User: The target is a DUF664 domain-containing protein from an Anaerolineales bacterium.

Target sequence: MLAECANYEQVLSGLRGEVIAILRAFPAALLNQRPLYDESHETNSLAVLSSHIAGAEYEWIGQVVGGLPQTRHRPDEFIATAVDAAPLITALEHSGATTREVLAGLTAAELDEDRERGDRQFNVRWCILHAIEHTALHLGHIQLTRQLLLADE

Starting minibinder: MLTKEELYEIARRMYLIFYFSAEDNDDDDKQLRILASALNKFKNTGDLKYLKEFYYYSQKFKDDIFQ

Predicted complex (target, then binder):
């Protein structure tokens, strides 16, 4: 693995690990709860947010960078439910294993290439950095959701 | 349970992700101003209603790529 790719893998694995740790410790009965939810406020549960993190990582790194099968269906993530954390953690770990495999196969030349997503082109390095920033953003949402659901305020 | 300072730091880091990803257009500028206002009110008052406001609007920013 290129040293640059090893750094990306380490940062992204750390963020994914924080999501997994929260899911393991979180009450299963609250996994599908949406904080602040009413007809005028739309929010996402931990089940939705973790499914979305896993799906986005697989798409940007697995599909866009790695050319792996286009199996992600983004809309399903926003209606995801879970009876416990196990399937959510499995999905995150699967995307993590895909990321390690794809990054291990990248050459220095490939990092400067473009890939297509929809009707746009994106630099390979940017796709990896975007997966990192996206996971960091939604880890923030997960941390706020957890706080709001567990707090009696 | 996170402290007010820890919650602010989480929200502030989220805001910086949005800020550096924003494009030069009126919609992004407006969304950033709404987020910044809520974040500043939370910092100045410690009132969780402003953190809830920040959270709500942070889920709407640039929906296709960031959400």
């Amino acid at each position: 693995m290129l040293a640059e790719c090893a750094n990306y893998e380490q940062v992204l694995s750390g963020l994914r690990g924080e999501v997994i740790a929260i899911l393991r410790a979180f009450p299963a009965a609250l996994l599908n709860q949406r904080p602040l939810y009413d007809e005028s406020h739309e929010t996402n549960s931990l089940a939705v947010l973790s499914s979305h993190i896993a799906g986005a990582e697989y798409e940007w790194i697995g599909q866009v960078v790695g050319g792996l099968p286009q199996t992600r269906h983004r809309p399903d993530e926003f209606i995801a439910t879970a009876v416990d954390a196990a399937p959510l953690i499995t999905a995150l770990e699967h995307s993590g294993a895909t990321t390690r495999e794809v990054l291990a196969g990248l050459t220095a030349a490939e990092l400067d290439e473009d890939r297509e997503r929809g009707d746009r082109q994106f630099n390979v390095r940017w796709c990896i950095l975007h997966a990192i920033e996206h996971t960091a953003l939604h880890l923030g949402h997960i941390q706020l959701t957890r706080q709001l659901l567990l707090a009696d305020e | 349970m996170l402290t007010k300072e820890e919650l602010y730091e989480i929200a502030r880091r989220m805001y910086l992700i949005f800020y550096f990803s924003a494009e030069d257009n009126d919609d992004d500028d407006k969304q950033l101003r709404i987020l910044a206002s809520a974040l500043n009110k939370f910092k100045n008052t410690g009132d969780l209603k402003y953190l809830k406001e920040f959270y709500y609007y942070s889920q709407k920013f640039k929906d296709d790529i960031f959400q």

The structures and binding effects here, however plausible, are computed rather than measured.

How do the binder substitutions L7P and M14F alter the way it recognises the target?

Model: Predicted recognition worsens greatly. In the binder's first helix, L7 packs against target Q147, and M14 against target L137, G140, H141 and L144. Afterwards the binder cannot be placed reliably. Proline may disrupt the helix, though phenylalanine could also contribute. The start remains the working design.

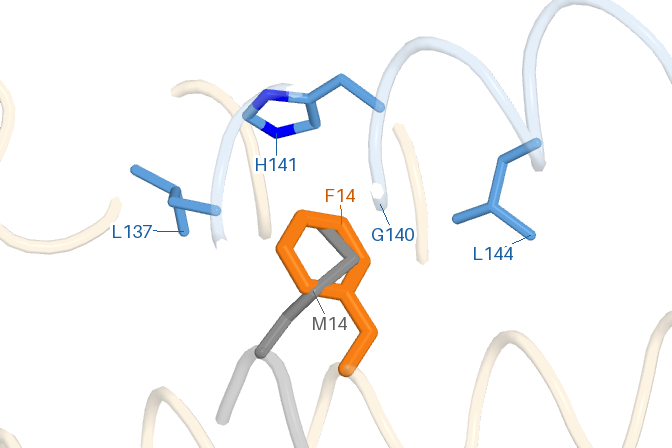
M14F beside target L137, G140, H141 and L144, with the old side chain gray, the new one orange and target residues blue. Here and below, any dashes link polar atoms that lie close in one sampled model; the discussion ignores those that don't recur across predictions.

User: Would you expect I17H and L51M to loosen the binder's hold?

Model: Yes, the predicted hold is much looser, so neither stays. First-helix residue 17 leaves target A136 and L137 to hydrogen-bond with E133, while third-helix residue 51 still touches target L144. The polar bond may be poor compensation for lost hydrophobic packing.

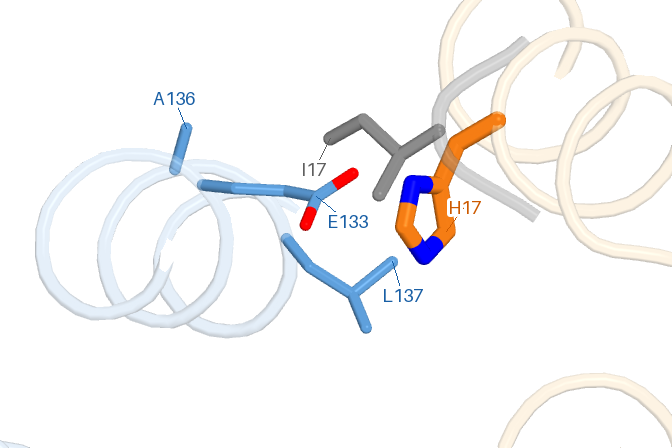
I17H with target E133, A136 and L137.

User: Is binding gained or reduced with L7Y and D64N?

Model: Sharply reduced in the prediction, so both are dropped. Tyrosine still meets target Q147, and loop residue 64 loses only a marginal touch on target R117. Nearby, binder L2 loses its backbone hydrogen bond to target Q147, so the larger ring may displace the binder's N-terminus.

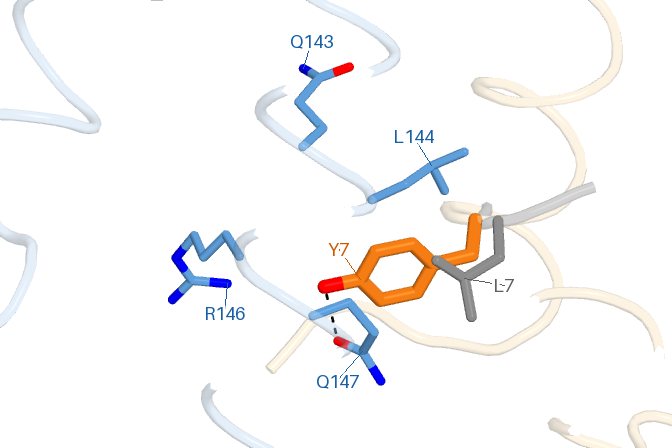
L7Y with target Q143, L144, R146 and Q147.

User: Suppose Y55S and S58F go in. What happens to binding?

Model: Predicted binding falls steeply, and the working design stands. Third-helix Y55 lies against target P35, H141, L144, T145 and L148 and hydrogen-bonds to T145; serine offers only a bond to H141. Residue 58 trades its own bond to target H141 for packing on L137. Losing the broad tyrosine surface is a likely cost.

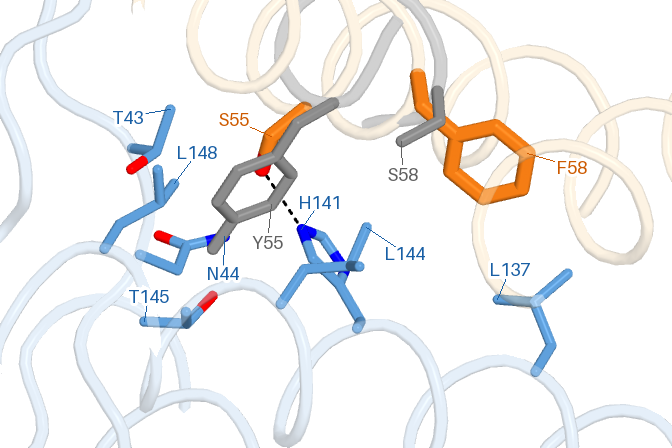
Y55S and S58F with target T43, N44, L137, H141, L144, T145 and L148.

User: How do M1W and I17H affect recognition?

Model: It is predicted to be far worse, so neither is kept. Tryptophan retains the N-terminal contacts with target Q147, L150 and A151. H17 again abandons target A136 and L137 for E133. Two poor results cast suspicion on that histidine, although it never appears alone.

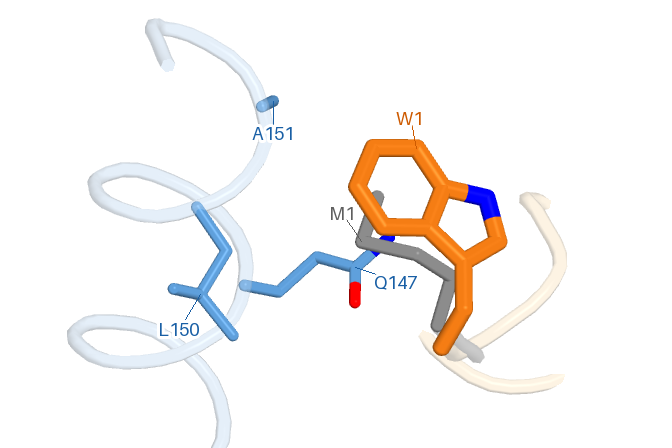
M1W with target Q147, L150 and A151.

User: Would L2Y and R12K loosen the hold?

Model: No, they are predicted to tighten it, and both enter the working design. Loop residue 2 keeps its backbone bond to target Q147 and now also packs against Q143 and Q147. First-helix residue 12 has no lasting target contact in either form. The ring resting on glutamines is the likelier explanation, though the effects are not separated.

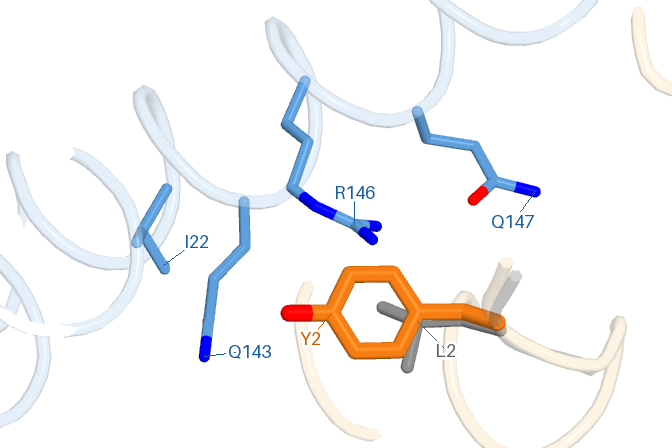
L2Y with target I22, Q143, R146 and Q147.

User: Is binding gained or reduced with F18W and S58H?

Model: Greatly reduced, by prediction, so both are discarded. First-helix residue 18 loses target L137. H58 still hydrogen-bonds to target H141 and packs against it and L137, but binder M14 loses L137 too. Two larger side chains may crowd this patch.

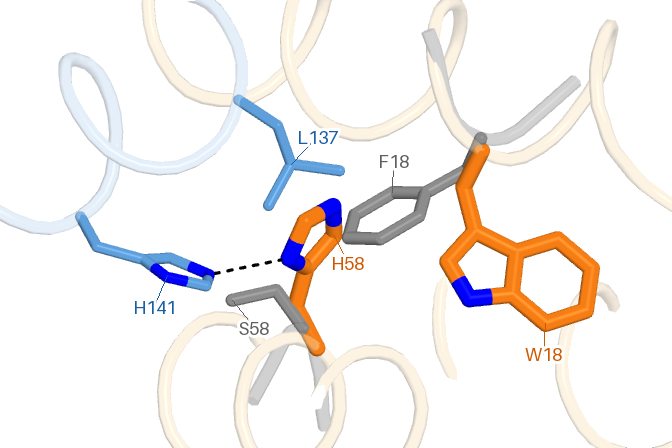
S58H and F18W with target L137 and H141.

User: What happens to binding with M14A and Y56A?

Model: Computed binding drops heavily, and neither carries forward. A14 only grazes target L137, probably leaving a gap where methionine reached G140, H141 and L144. Third-helix residue 56 still touches target H41 but loses a hydrogen bond to the S40 backbone.

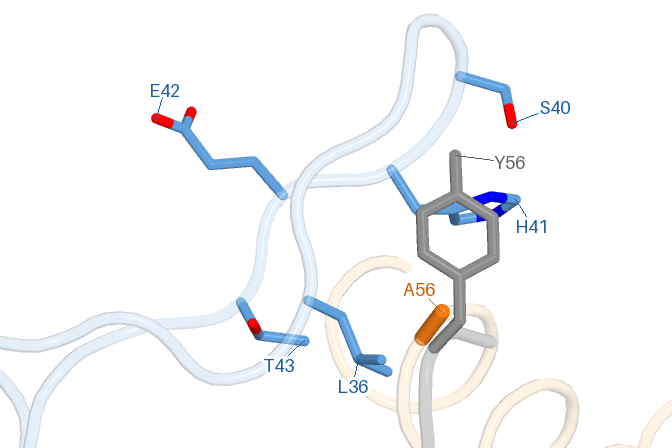
Y56A with target L36, S40, H41, E42 and T43.

User: How do L16N and F18L change recognition?

Model: Predicted recognition improves, and both join the working design. First-helix residue 16 has no stable target contact before or after, and L18 meets target L137 as phenylalanine did. Elsewhere, binder K52 and E53 gain target Y37, and binder Y55 bonds to the target's N44 backbone, while some other contacts go. Leucine may let the helices settle better, but the local contacts don't explain the gain.

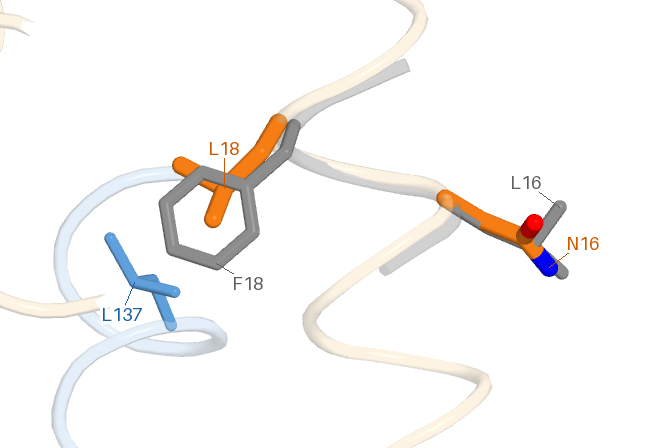
F18L and L16N with target L137.

User: Would you expect M14Q and Q59Y to loosen the hold?

Model: Yes, it loosens in the prediction, so the working design is unchanged. Q14 hydrogen-bonds to target H141 and the L137 backbone but loses L144. Third-helix residue 59 leaves target E42 and T43, bonding to N44 and packing against H138 and H141. A polar amide may suit the largely hydrophobic site at 14 less well than methionine.

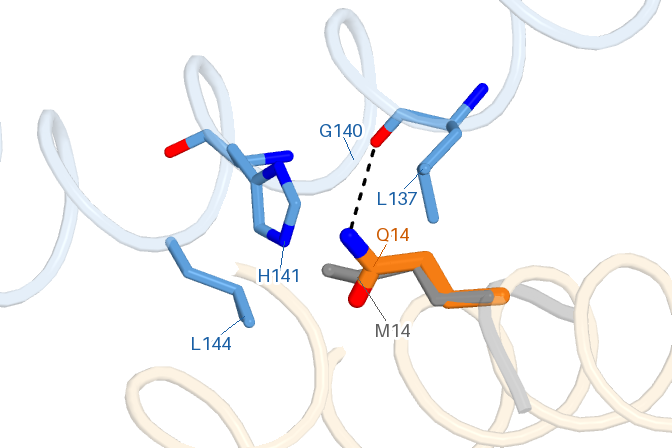
M14Q with target L137, G140, H141 and L144.

User: Is binding gained or reduced with K52R and Q59S?

Model: Neither; predicted binding is about the same, and they are not adopted. Third-helix R52 keeps target Y37 and L148, adding a salt bridge to D152 and a bond to the L36 backbone. S59 loses glutamine's bond to the target's E42 backbone. A gain and a loss might cancel.

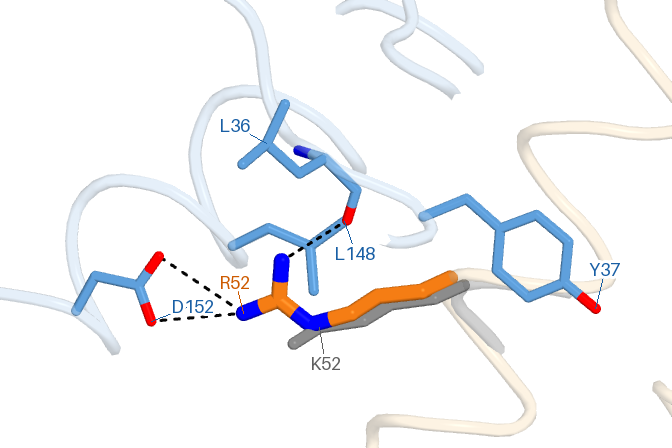
K52R with target L36, Y37, L148 and D152.

User: Suppose K52R comes with K62A instead. What happens?

Model: Predicted binding stays roughly level, so neither is taken up. Arginine makes the same new bonds, while loop residue 62 goes from no lasting contact to brushing target L137 and H138. This suggests that the salt bridge adds little.

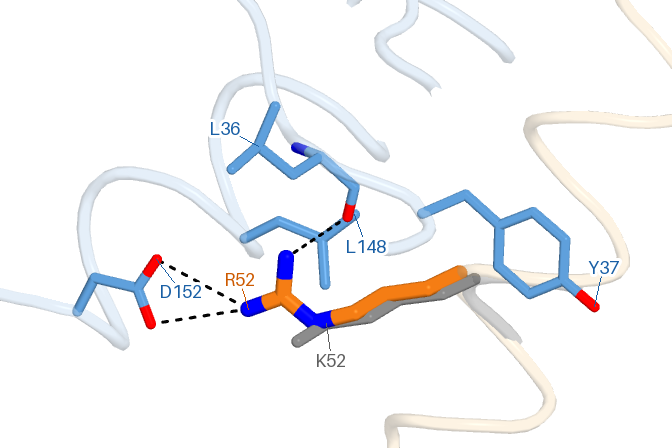
K52R with target L36, Y37, L148 and D152.

User: How do E53K and Y56H alter recognition?

Model: It is essentially unchanged in the prediction, and the working design stays. Both third-helix positions lose target Y37, while H56 keeps target H41. Their contacts with Y37 therefore seem dispensable.

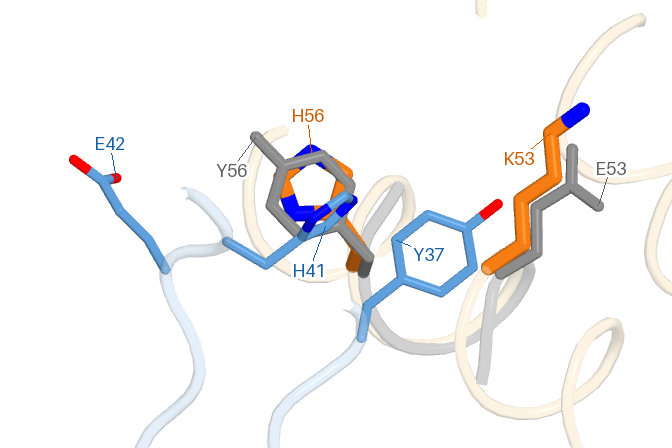
Y56H and E53K with target Y37, H41 and E42.

User: Would L18F and K52D loosen the hold?

Model: Yes, the modelled hold loosens, so both are left out. The restored F18 still meets target L137. D52 loses target Y37 and scarcely reaches L148. Aspartate is short and brings negative charge near target D152, but reversing the earlier change at 18 may also matter.

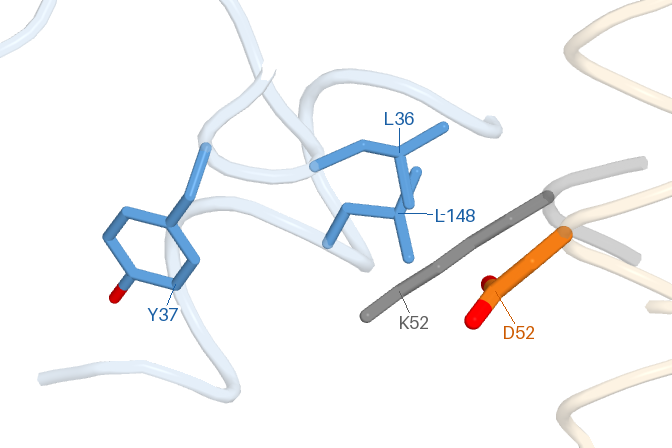
K52D with target L36, Y37 and L148.

User: Is binding gained or reduced with F66Q and Q67S?

Model: Neither, as predicted, and they are not retained. In the binder's C-terminal tail, residue 66 gives up its packing on target H130, E133 and L137. S67 loses target L137 and H138 but hydrogen-bonds to W60 and H130, keeping a backbone bond to R74. The tail appears able to find alternative contacts.

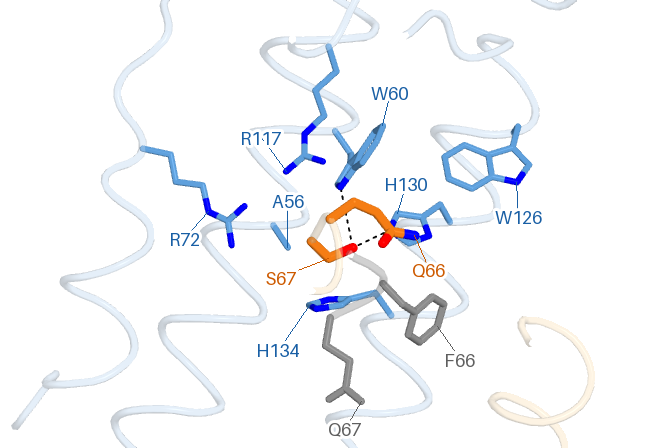
Q67S and F66Q, with the old binder laid onto the new pose, near target A56, W60, R72, R117, W126, H130 and H134.

User: What happens to binding if M14F and E53R go in?

Model: A large decrease is predicted, so neither stays. F14 touches the same target residues as methionine, and R53 adds a hydrogen bond to target Y37. However, binder Y2 loses target Q143, and binder I10 loses target G140. A rigid ring at 14 may push the first helix away, consistent with the earlier M14F design.

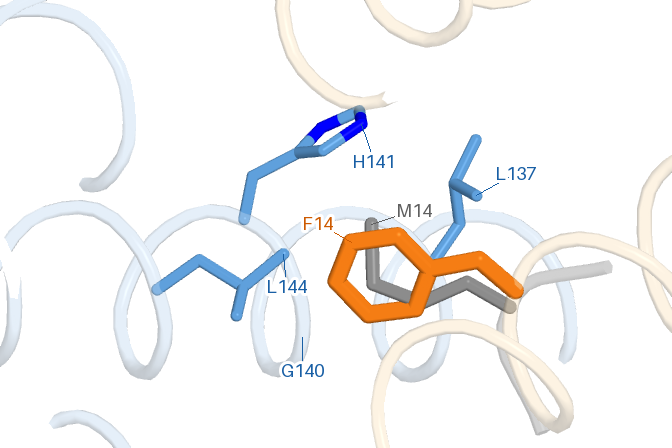
M14F with target L137, G140, H141 and L144.

User: How do I10V and K52F affect recognition?

Model: Predicted recognition worsens, and both are set aside. First-helix V10 keeps isoleucine's partners, target G140, Q143 and L144. F52 retains target Y37 and L148 and spreads onto P35, L36, H41 and T43. The contacts don't explain the decline; valine may fill its site less well, or the lost positive charge may matter.

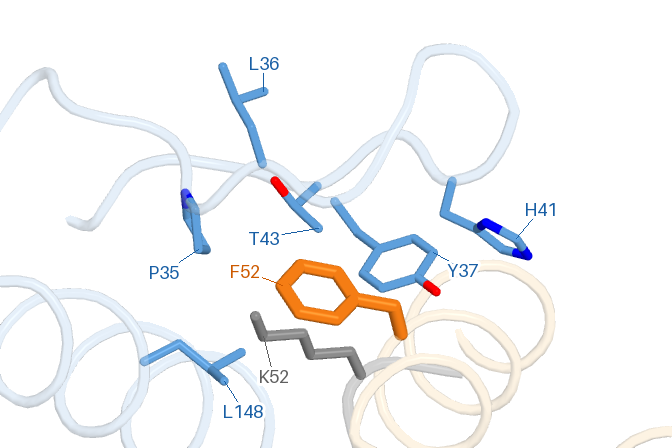
K52F with target P35, L36, Y37, H41, T43 and L148.

User: Would you expect L18I and L51Y to loosen the hold?

Model: Yes, a looser hold is predicted, so the working design stands. I18 still touches target L137. Y51 keeps target L144, bonds to its backbone and reaches L148, but binder Y55 loses its bond to target N44. The added bulk may shift the third helix, or isoleucine may fit less well.

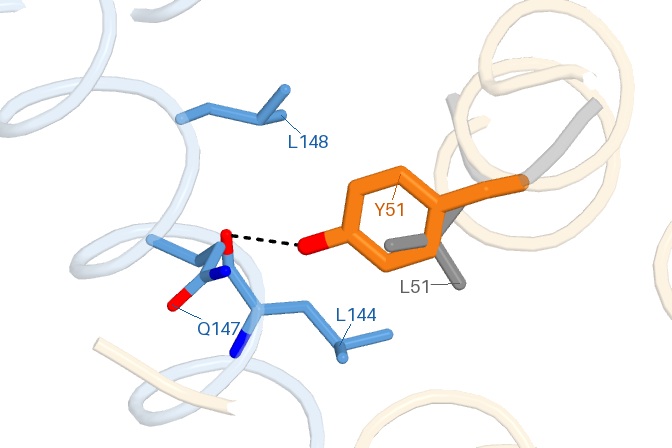
L51Y with target L144, Q147 and L148.

User: Is binding gained or reduced with S21K and E53F?

Model: Neither; the prediction hardly moves, and they are not carried forward. First-helix residue 21 goes from skimming target E133 to forming a salt bridge with it and a hydrogen bond to H130. F53 meets target Y37 as glutamate did. Competition from water may limit what the new polar bonds contribute.

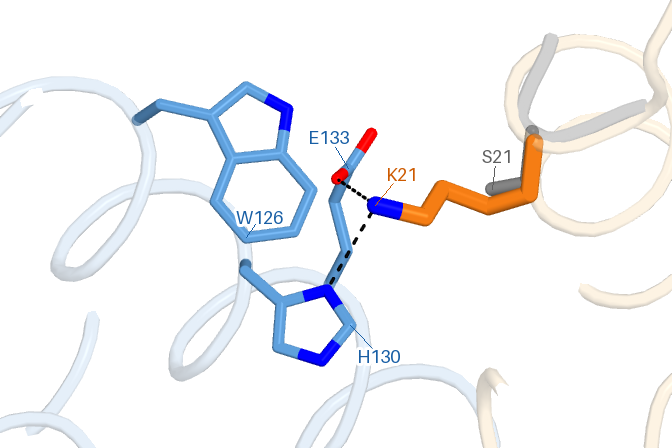
S21K with target W126, H130 and E133.

User: Which design is best overall, and what does this target want?

Model: The best carries L2Y, R12K, L16N and F18L, and is predicted to bind far better than the start, with a confidently modelled interface.

Its sequence is: MYTKEELYEIAKRMYNILYFSAEDNDDDDKQLRILASALNKFKNTGDLKYLKEFYYYSQKFKDDIFQ

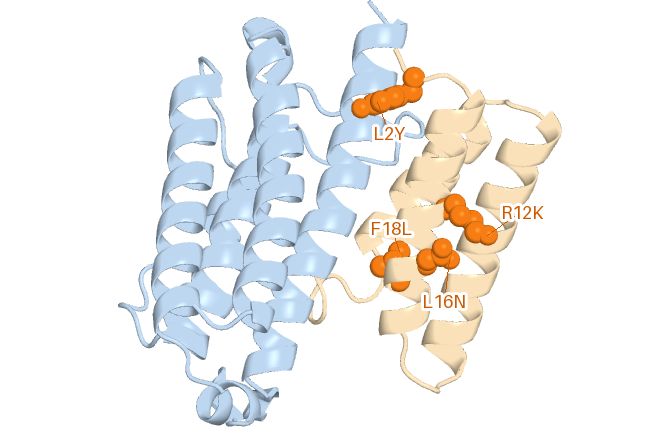
The final complex, with the target pale blue, the binder pale orange and side chains that differ from the start as orange spheres.

The predictions favor closely fitted hydrophobic side chains along the target helix from A136 to L148: binder I10, flexible M14, I17, L18 and L51. They also favor tyrosine at binder 2 against target Q143 and Q147, tyrosine at 55 across target H141, L144, T145 and L148, and a small serine at 58 bonding to target H141. Binder 52 seems to suit a long, positive side chain, while 21, 53 and the tail look more tolerant.

Substitutions always come in pairs here, so individual effects remain inferences. Still, the predictions argue against proline or tyrosine at binder 7, alanine, glutamine or phenylalanine at 14, histidine at 17, serine at 55 and rings at 58. Preserving the hydrophobic fit appears to matter more than adding hydrogen bonds or salt bridges.